Q: The target is an Hpt domain-containing protein from Nitrosomonadales: MIDANTEGLRENGRQTSATAPVDVNVLKKLVGDDEAMIRELLHEFRLSSSGIAAELRAACAAGQATAAGALAHKLKSPARSVGALALGELCEKMEKAGKAGDTATLTMLLAGFELELAGVERFLEGRLS
The starting design is a 93-residue minibinder: SRARNRRIREMLKAIRILLRKVADALDSGEEVDDSEDLDSPKFILNFVDWLLDDIRKSIEANSDVLESLRREHRRLQRARRRERRRFQRKLNQ

Structure prediction before any mutation:
Amino acid sequence: MIDANTEGLRENGRQTSATAPVDVNVLKKLVGDDEAMIRELLHEFRLSSSGIAAELRAACAAGQATAAGALAHKLKSPARSVGALALGELCEKMEKAGKAGDTATLTMLLAGFELELAGVERFLEGRLS
Amino acid sequence: SRARNRRIREMLKAIRILLRKVADALDSGEEVDDSEDLDSPKFILNFVDWLLDDIRKSIEANSDVLESLRREHRRLQRARRRERRRFQRKLNQ
């Protein structure tokens, strides 16, 4: 069955949901469709993710693998909950690398993490404007 | 501010919804799963933990500001009392 709402979103955007870094329906499944609540939760995620990302960046630069892993762990659940699933997967990989003391893997993963987070931020800025 | 207070209120509403979902899942008698499924009690409780931690940090920040203002208020009250005593001593001379 063709979903008319899906067709509208595809028409409005150049590319479909396959390029979207955040699926807000994940959060809606958890807490319902109250737009005011959704917007406040997404806003809180923006603030928290920006702060954690800055600390994560610093920990990686300082070679502090355990601290980097702990910061990635802090971000994993909220990322998945708001529907930033690719970001959540990167958080899981960085957490594991941090627990292993694997600073080389952390440095490699940080580049992908920064790119994914930038896409998430752009999506949320548009969604919350 | 009003924006922060509204954010905390909406976060508390979300926590109540999430905790209700966990309670219902546990009461249903269904096998508890440690999976990362979006509707698993483990996943939902991890999200609640994050929300509660953010609220706690906001409360602690406000508490620090309040304590600082209480200190300044006490300091100025003492200074005012000293100034009154100084003035009274001058009148008595």
Where do they meet?

A: The binder's first two helices and the loop between them cover a mostly helical site. There the target offers hydrophobic Leu30, Val31, Met37, Leu41 and Pro78, acidic Glu40 and Glu44, and basic Arg80. All structures and outcomes here are computed, not measured.

Q: What is predicted for methionine in place of the binder's Phe43?

A: Probably no change in engagement, so it is not kept. The ring lies against the target's Leu30, Arg80 and Ser81, while methionine only grazes Ser77 and Arg80. New contacts elsewhere may compensate.

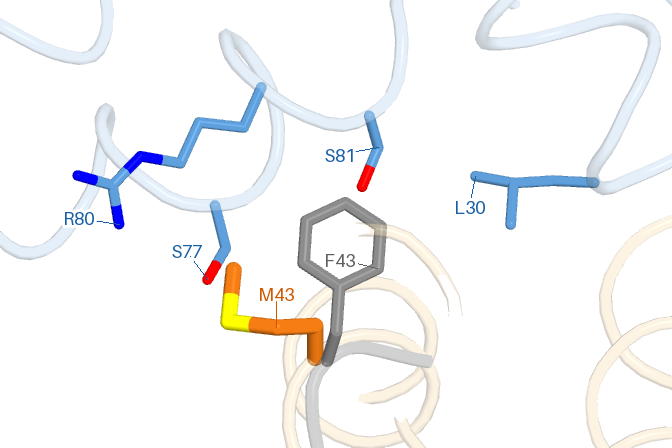
Methionine in place of Phe43, with the old side chain gray, the new one orange and the target's Leu30, Ser77, Arg80 and Ser81 blue. Only one of the repeated predictions is pictured each time, with dashes for its possible hydrogen bonds; the text counts only contacts that most of the models share.

Q: True or false: arginine in place of Asn46 loosens predicted binding.

A: False; it is roughly equal, and the starting design stays. Asparagine hardly reaches the target's Ser77, and arginine brings a positive charge near the target's Lys76 without finding a partner.

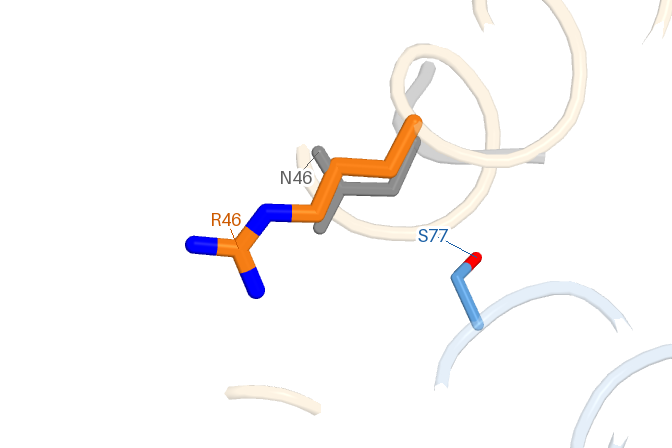
Arginine in place of Asn46, with the target's Ser77.

Q: Does the binder attach better with phenylalanine in place of Leu18 and leucine in place of Asp54?

A: No, it is predicted to attach far less well. Position 18 keeps the target's Leu30 but loses Val31, while Leu54 removes a like charge beside the target's Glu44. The binder shifts, and its Arg7 leaves the target's His43 and Glu44. The ring may be too bulky, but either change could be responsible.

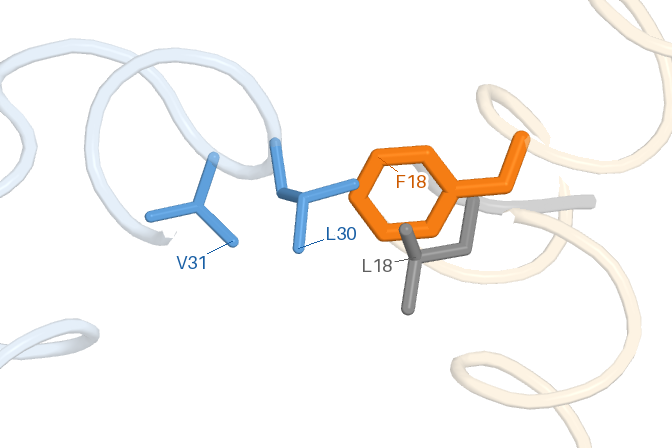
Phenylalanine in place of Leu18, with the target's Leu30 and Val31.

Q: Is binding lost with proline in place of Glu10?

A: Yes, predicted binding declines sharply, although proline still touches the target's Met37 and Glu40. Lacking a backbone amide hydrogen, it may distort this stretch of the first helix; the binder's nearby Arg7 loses its packing against the target's Glu44.

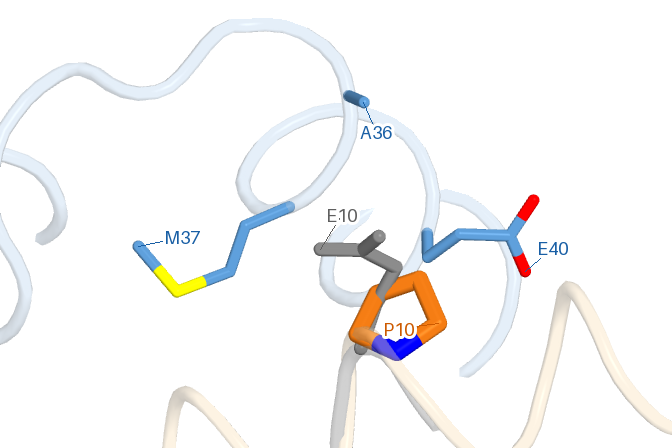
Proline in place of Glu10, with the target's Ala36, Met37 and Glu40.

Q: What is expected of tryptophan in place of Leu38 and isoleucine in place of Trp50?

A: Binding is likely impaired. Position 38 adds the target's Arg80 and Leu85 to its contact with Val26. However, Trp50 spans the target's Glu44, Phe45, Ser48 and Pro78 and hydrogen-bonds to Ser48, whereas isoleucine reaches only Pro78. Losing that broad ring plausibly outweighs the gain.

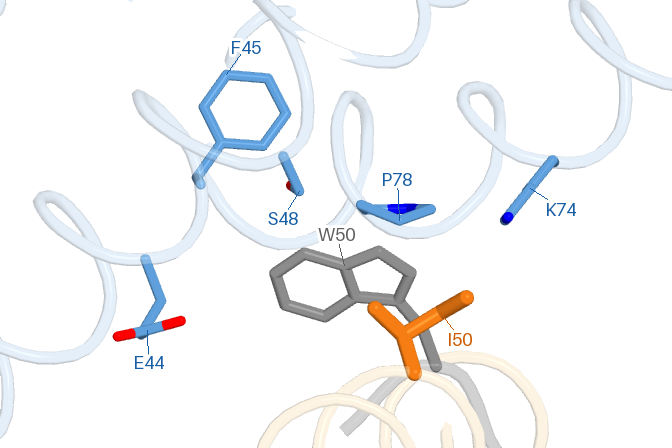
Isoleucine in place of Trp50, with the target's Glu44, Phe45, Ser48 and Pro78.

Q: Is glutamate in place of Asp54 favourable or unfavourable?

A: Favourable in the prediction, and this becomes the best design so far. Both acids sit against the target's like-charged Glu44, but glutamate's extra carbon lets it hydrogen-bond to the target's Ser48, which may help.

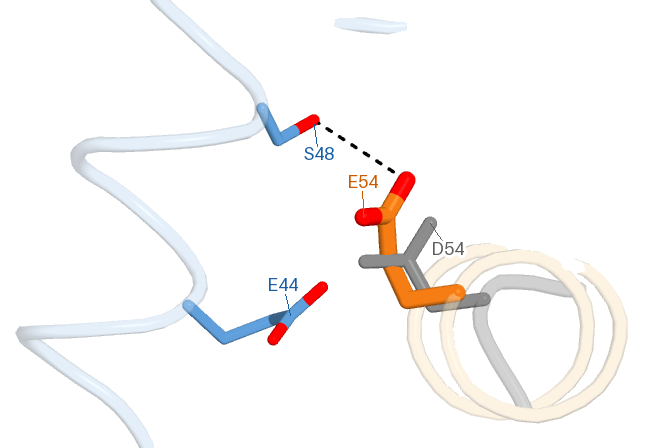
Glutamate in place of Asp54, with the target's Glu44 and Ser48.

Q: What follows from glutamate in place of Phe43 and methionine in place of Ser58?

A: Probably stronger engagement, and both are carried forward. Glu43 trades the ring's packing for a salt bridge to the target's Arg80 and a hydrogen bond to its Ser77. Met58 rests against the target's Glu44, which serine scarcely reaches. Either change could supply the gain.

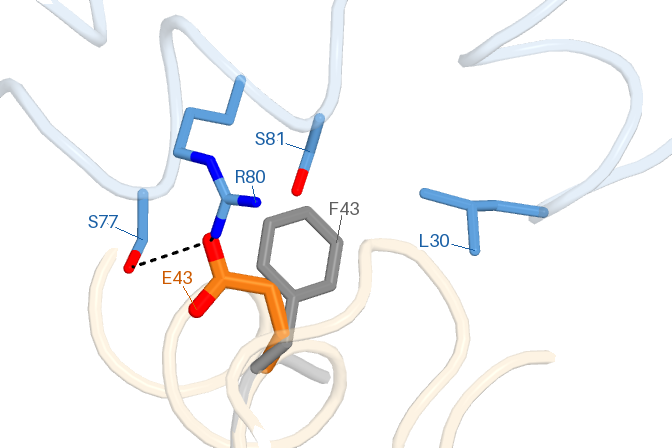
Glutamate in place of Phe43, with the target's Leu30, Ser77, Arg80 and Ser81.

Q: True or false: arginine in place of Met11 with histidine in place of Trp50 binds less tightly than the best design so far.

A: True, as modelled. Arg11 gains a salt bridge to the target's Glu40, but the binder's Arg6 loses its own. Histidine hydrogen-bonds to the target's Glu44 yet gives up Phe45 and Ser48. A smaller residue at 50 again accompanies a decline, though again with a second change.

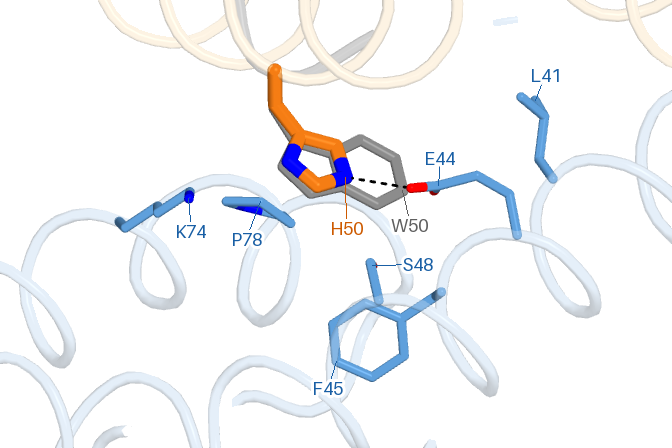
Histidine in place of Trp50, with the target's Glu44, Phe45, Ser48 and Pro78.

Q: Does attachment improve with lysine in place of both Arg7 and Ala14?

A: No, it is predicted to be much poorer. Arg7 hydrogen-bonds to the target's His43 and pairs with its Glu44; lysine engages only Glu40. Ala14 fits against the target's Met37 and Leu41, while Lys14 leaves Leu41 for Asp34 and the Val31 backbone. The new polar links apparently cannot replace the original fit.

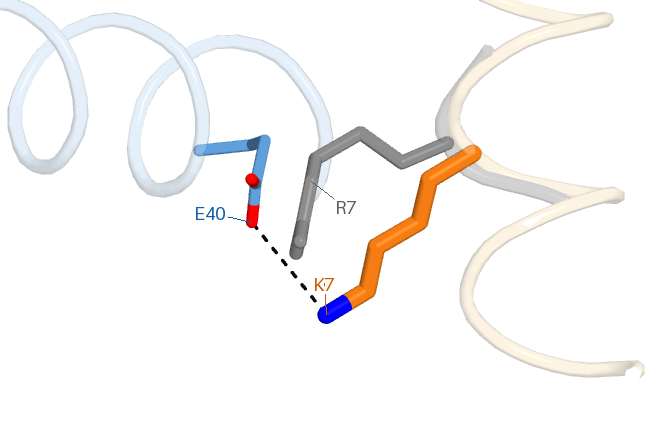
Lysine in place of Arg7 beside the target's Glu40, with the old binder laid onto the new pose.

Q: Is binding lost with arginine in place of Lys21 and isoleucine in place of Leu38?

A: No, it is predicted to hold level, and neither is kept. Arg21 stays on the target's Leu30 and adds hydrogen bonds to the backbone of Lys29 and Leu30. Position 38 keeps the target's Arg80 and trades Leu85 for Val26 and Leu30, exchanging hydrophobic neighbours.

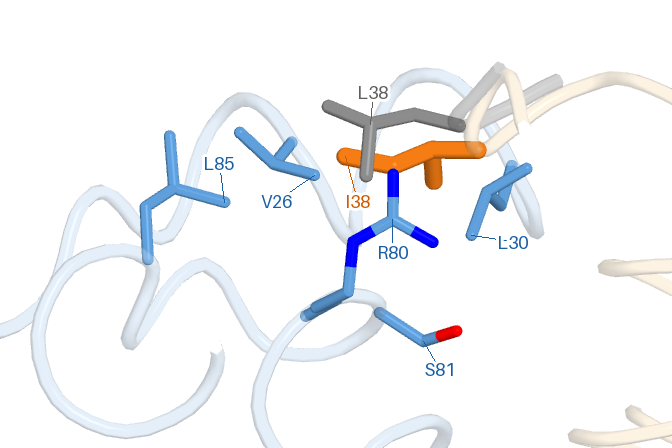
Isoleucine in place of Leu38, with the target's Val26, Leu30, Arg80 and Leu85.

Q: What is expected of arginine in place of Lys21 alone?

A: Binding is likely comparable, so lysine stays. Both rest on the target's Leu30, and arginine's added hydrogen bond to the Lys29 backbone brings no evident benefit.

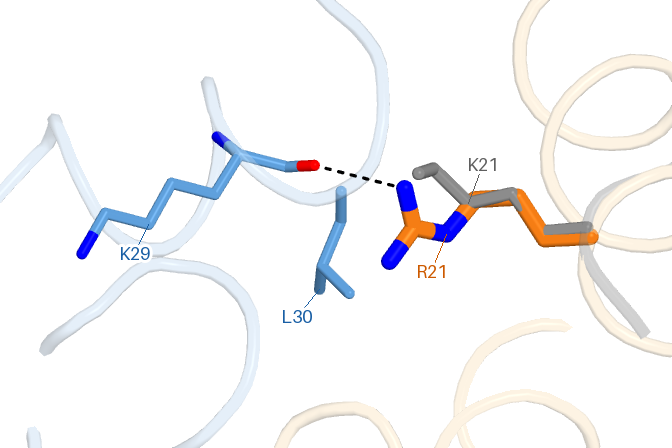
Arginine in place of Lys21, with the target's Lys29 and Leu30.

Q: Are serine in place of Asp39 and methionine in place of Leu51 favourable or unfavourable?

A: Neither; the pair looks neutral in the prediction and is dropped. Position 39 only brushes the target's Leu30 either way. Flexible methionine settles against the target's Leu41, which leucine just skims, without apparent advantage.

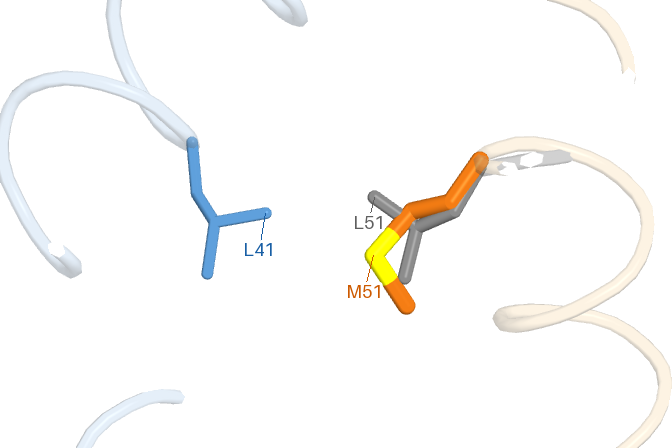
Methionine in place of Leu51, with the target's Leu41.

Q: What is predicted for serine in place of Leu69 and lysine in place of Arg70?

A: Probably stronger engagement, making this the best design so far. Both lie in the binder's third helix, with no lasting target contact before or after, so the contacts do not explain the gain.

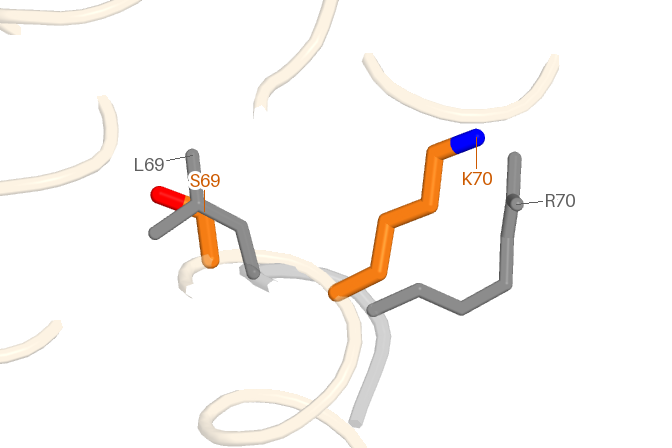
Serine in place of Leu69 and lysine in place of Arg70, with no target residue close enough to draw.

Q: True or false: on this background, arginine in place of Lys21 weakens binding.

A: False; predicted binding is roughly equal, and lysine again stays. Arginine keeps the packing on the target's Leu30 and hydrogen-bonds to the backbone there and at Lys29, perhaps merely replacing bonds to water.

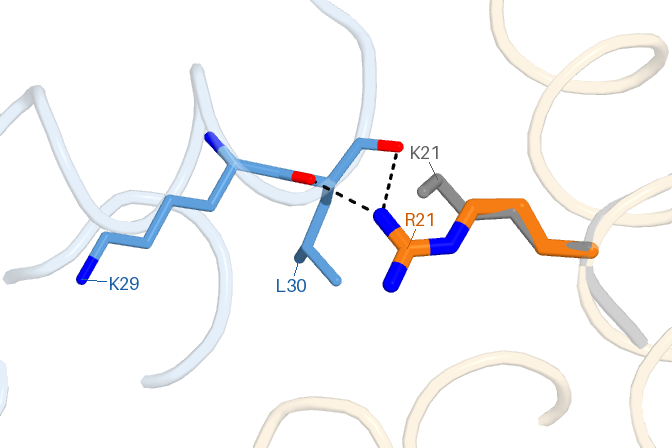
Arginine in place of Lys21, with the target's Lys29 and Leu30.

Q: Does the binder attach better with threonine in place of Leu38 and methionine in place of Glu43?

A: No, about as before by prediction, so neither is kept. Position 38 moves from the target's Arg80 and Leu85 to Val26, and position 43 loses its bonds to Ser77 and Arg80. The binder's Glu36 now forms a salt bridge with Arg80, possibly covering the loss.

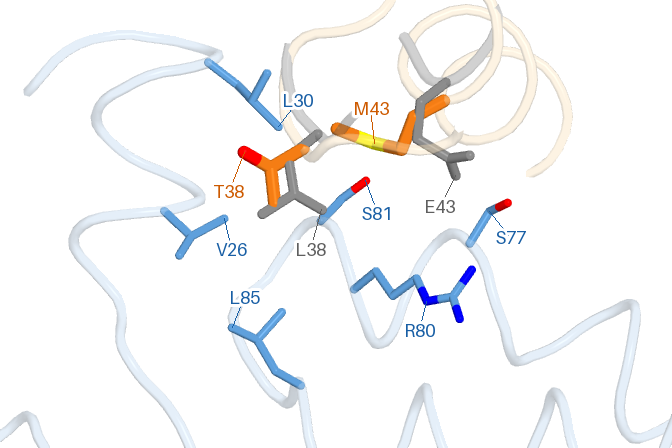
Threonine in place of Leu38 and methionine in place of Glu43, with the target's Val26, Ser77, Arg80 and Leu85.

Q: Is binding lost with lysine in place of Glu10 and proline in place of Lys21?

A: No, it is predicted to be preserved, though the pair is not adopted. Lys10 turns a like-charge encounter with the target's Asp34 into a salt bridge, while Pro21 lets go of the target's Leu30. The effects may cancel, or both may be small.

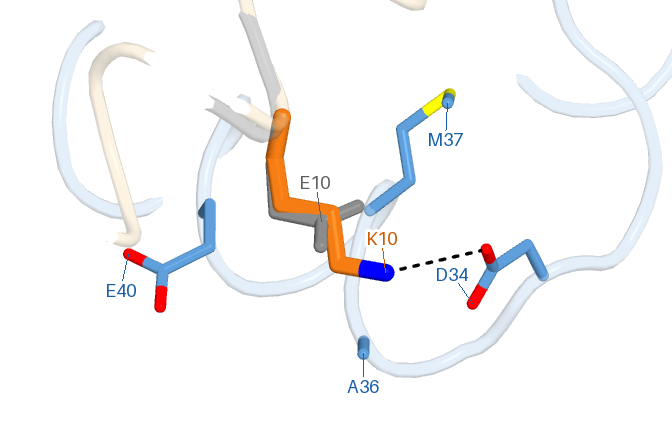
Lysine in place of Glu10, with the target's Asp34, Ala36, Met37 and Glu40.

Q: What is expected of glycine in place of Glu10 and leucine in place of Ser28?

A: Binding is likely comparable, and neither is kept. Glycine gives up most contact with the target's Met37 and Glu40, while the binder's Lys13 pairs with the target's Asp34. Position 28 stays off the interface. This suggests that proline's problem at 10 is its backbone, rather than the missing glutamate. The binder's Glu54 also loses its bond to the target's Ser48, so that bond seems dispensable here.

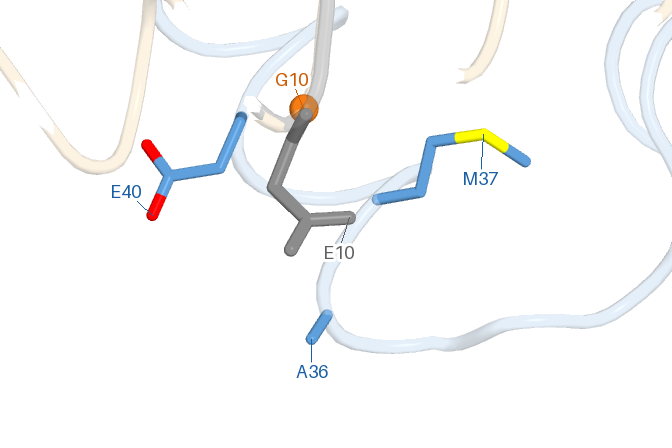
Glycine in place of Glu10, with the target's Ala36, Met37 and Glu40.

Q: Which design is best overall?

A: The one with glutamate at 43 and 54, methionine at 58, serine at 69 and lysine at 70. Its interface is confidently modelled, and it is predicted to bind far better than the start: SRARNRRIREMLKAIRILLRKVADALDSGEEVDDSEDLDSPKEILNFVDWLLDEIRKMIEANSDVLESSKREHRRLQRARRRERRRFQRKLNQ

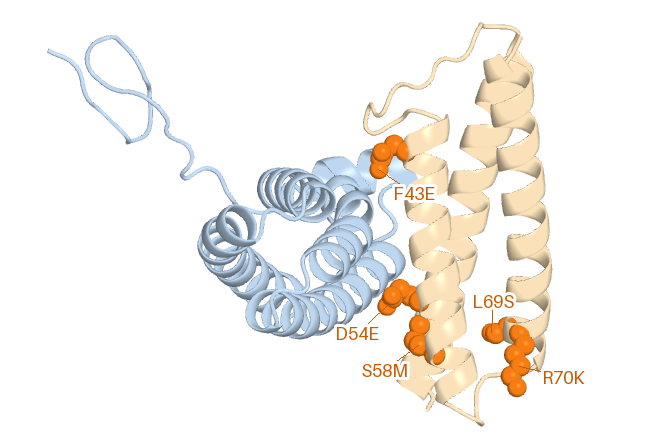
The final complex, with the target pale blue, the binder pale orange and side chains that differ from the start as orange spheres.

Q: What does this target want from a binder?

A: The predictions favor a hydrophobic centre with polar edges. The binder's small Ala14 and aliphatic Ile17 and Leu18 cover the target's Leu30, Val31, Met37 and Leu41. The binder's Phe47 and Trp50 supply broad rings around the target's Pro78, with Trp50 also bonding to Ser48. At the edges, arginines at 6 and 7 meet the target's Glu40, His43 and Glu44, and glutamate at 54 does better than aspartate. An acid at 43 complements the target's Arg80 but appears replaceable, and positions 21 and 38 tolerate variety.

The predictions argue against proline at 10. Shrinking Trp50, enlarging Ala14 or Leu18, and replacing Arg7 also look risky, though each appears only alongside another change. An extra hydrogen bond or salt bridge does not by itself ensure better predicted binding.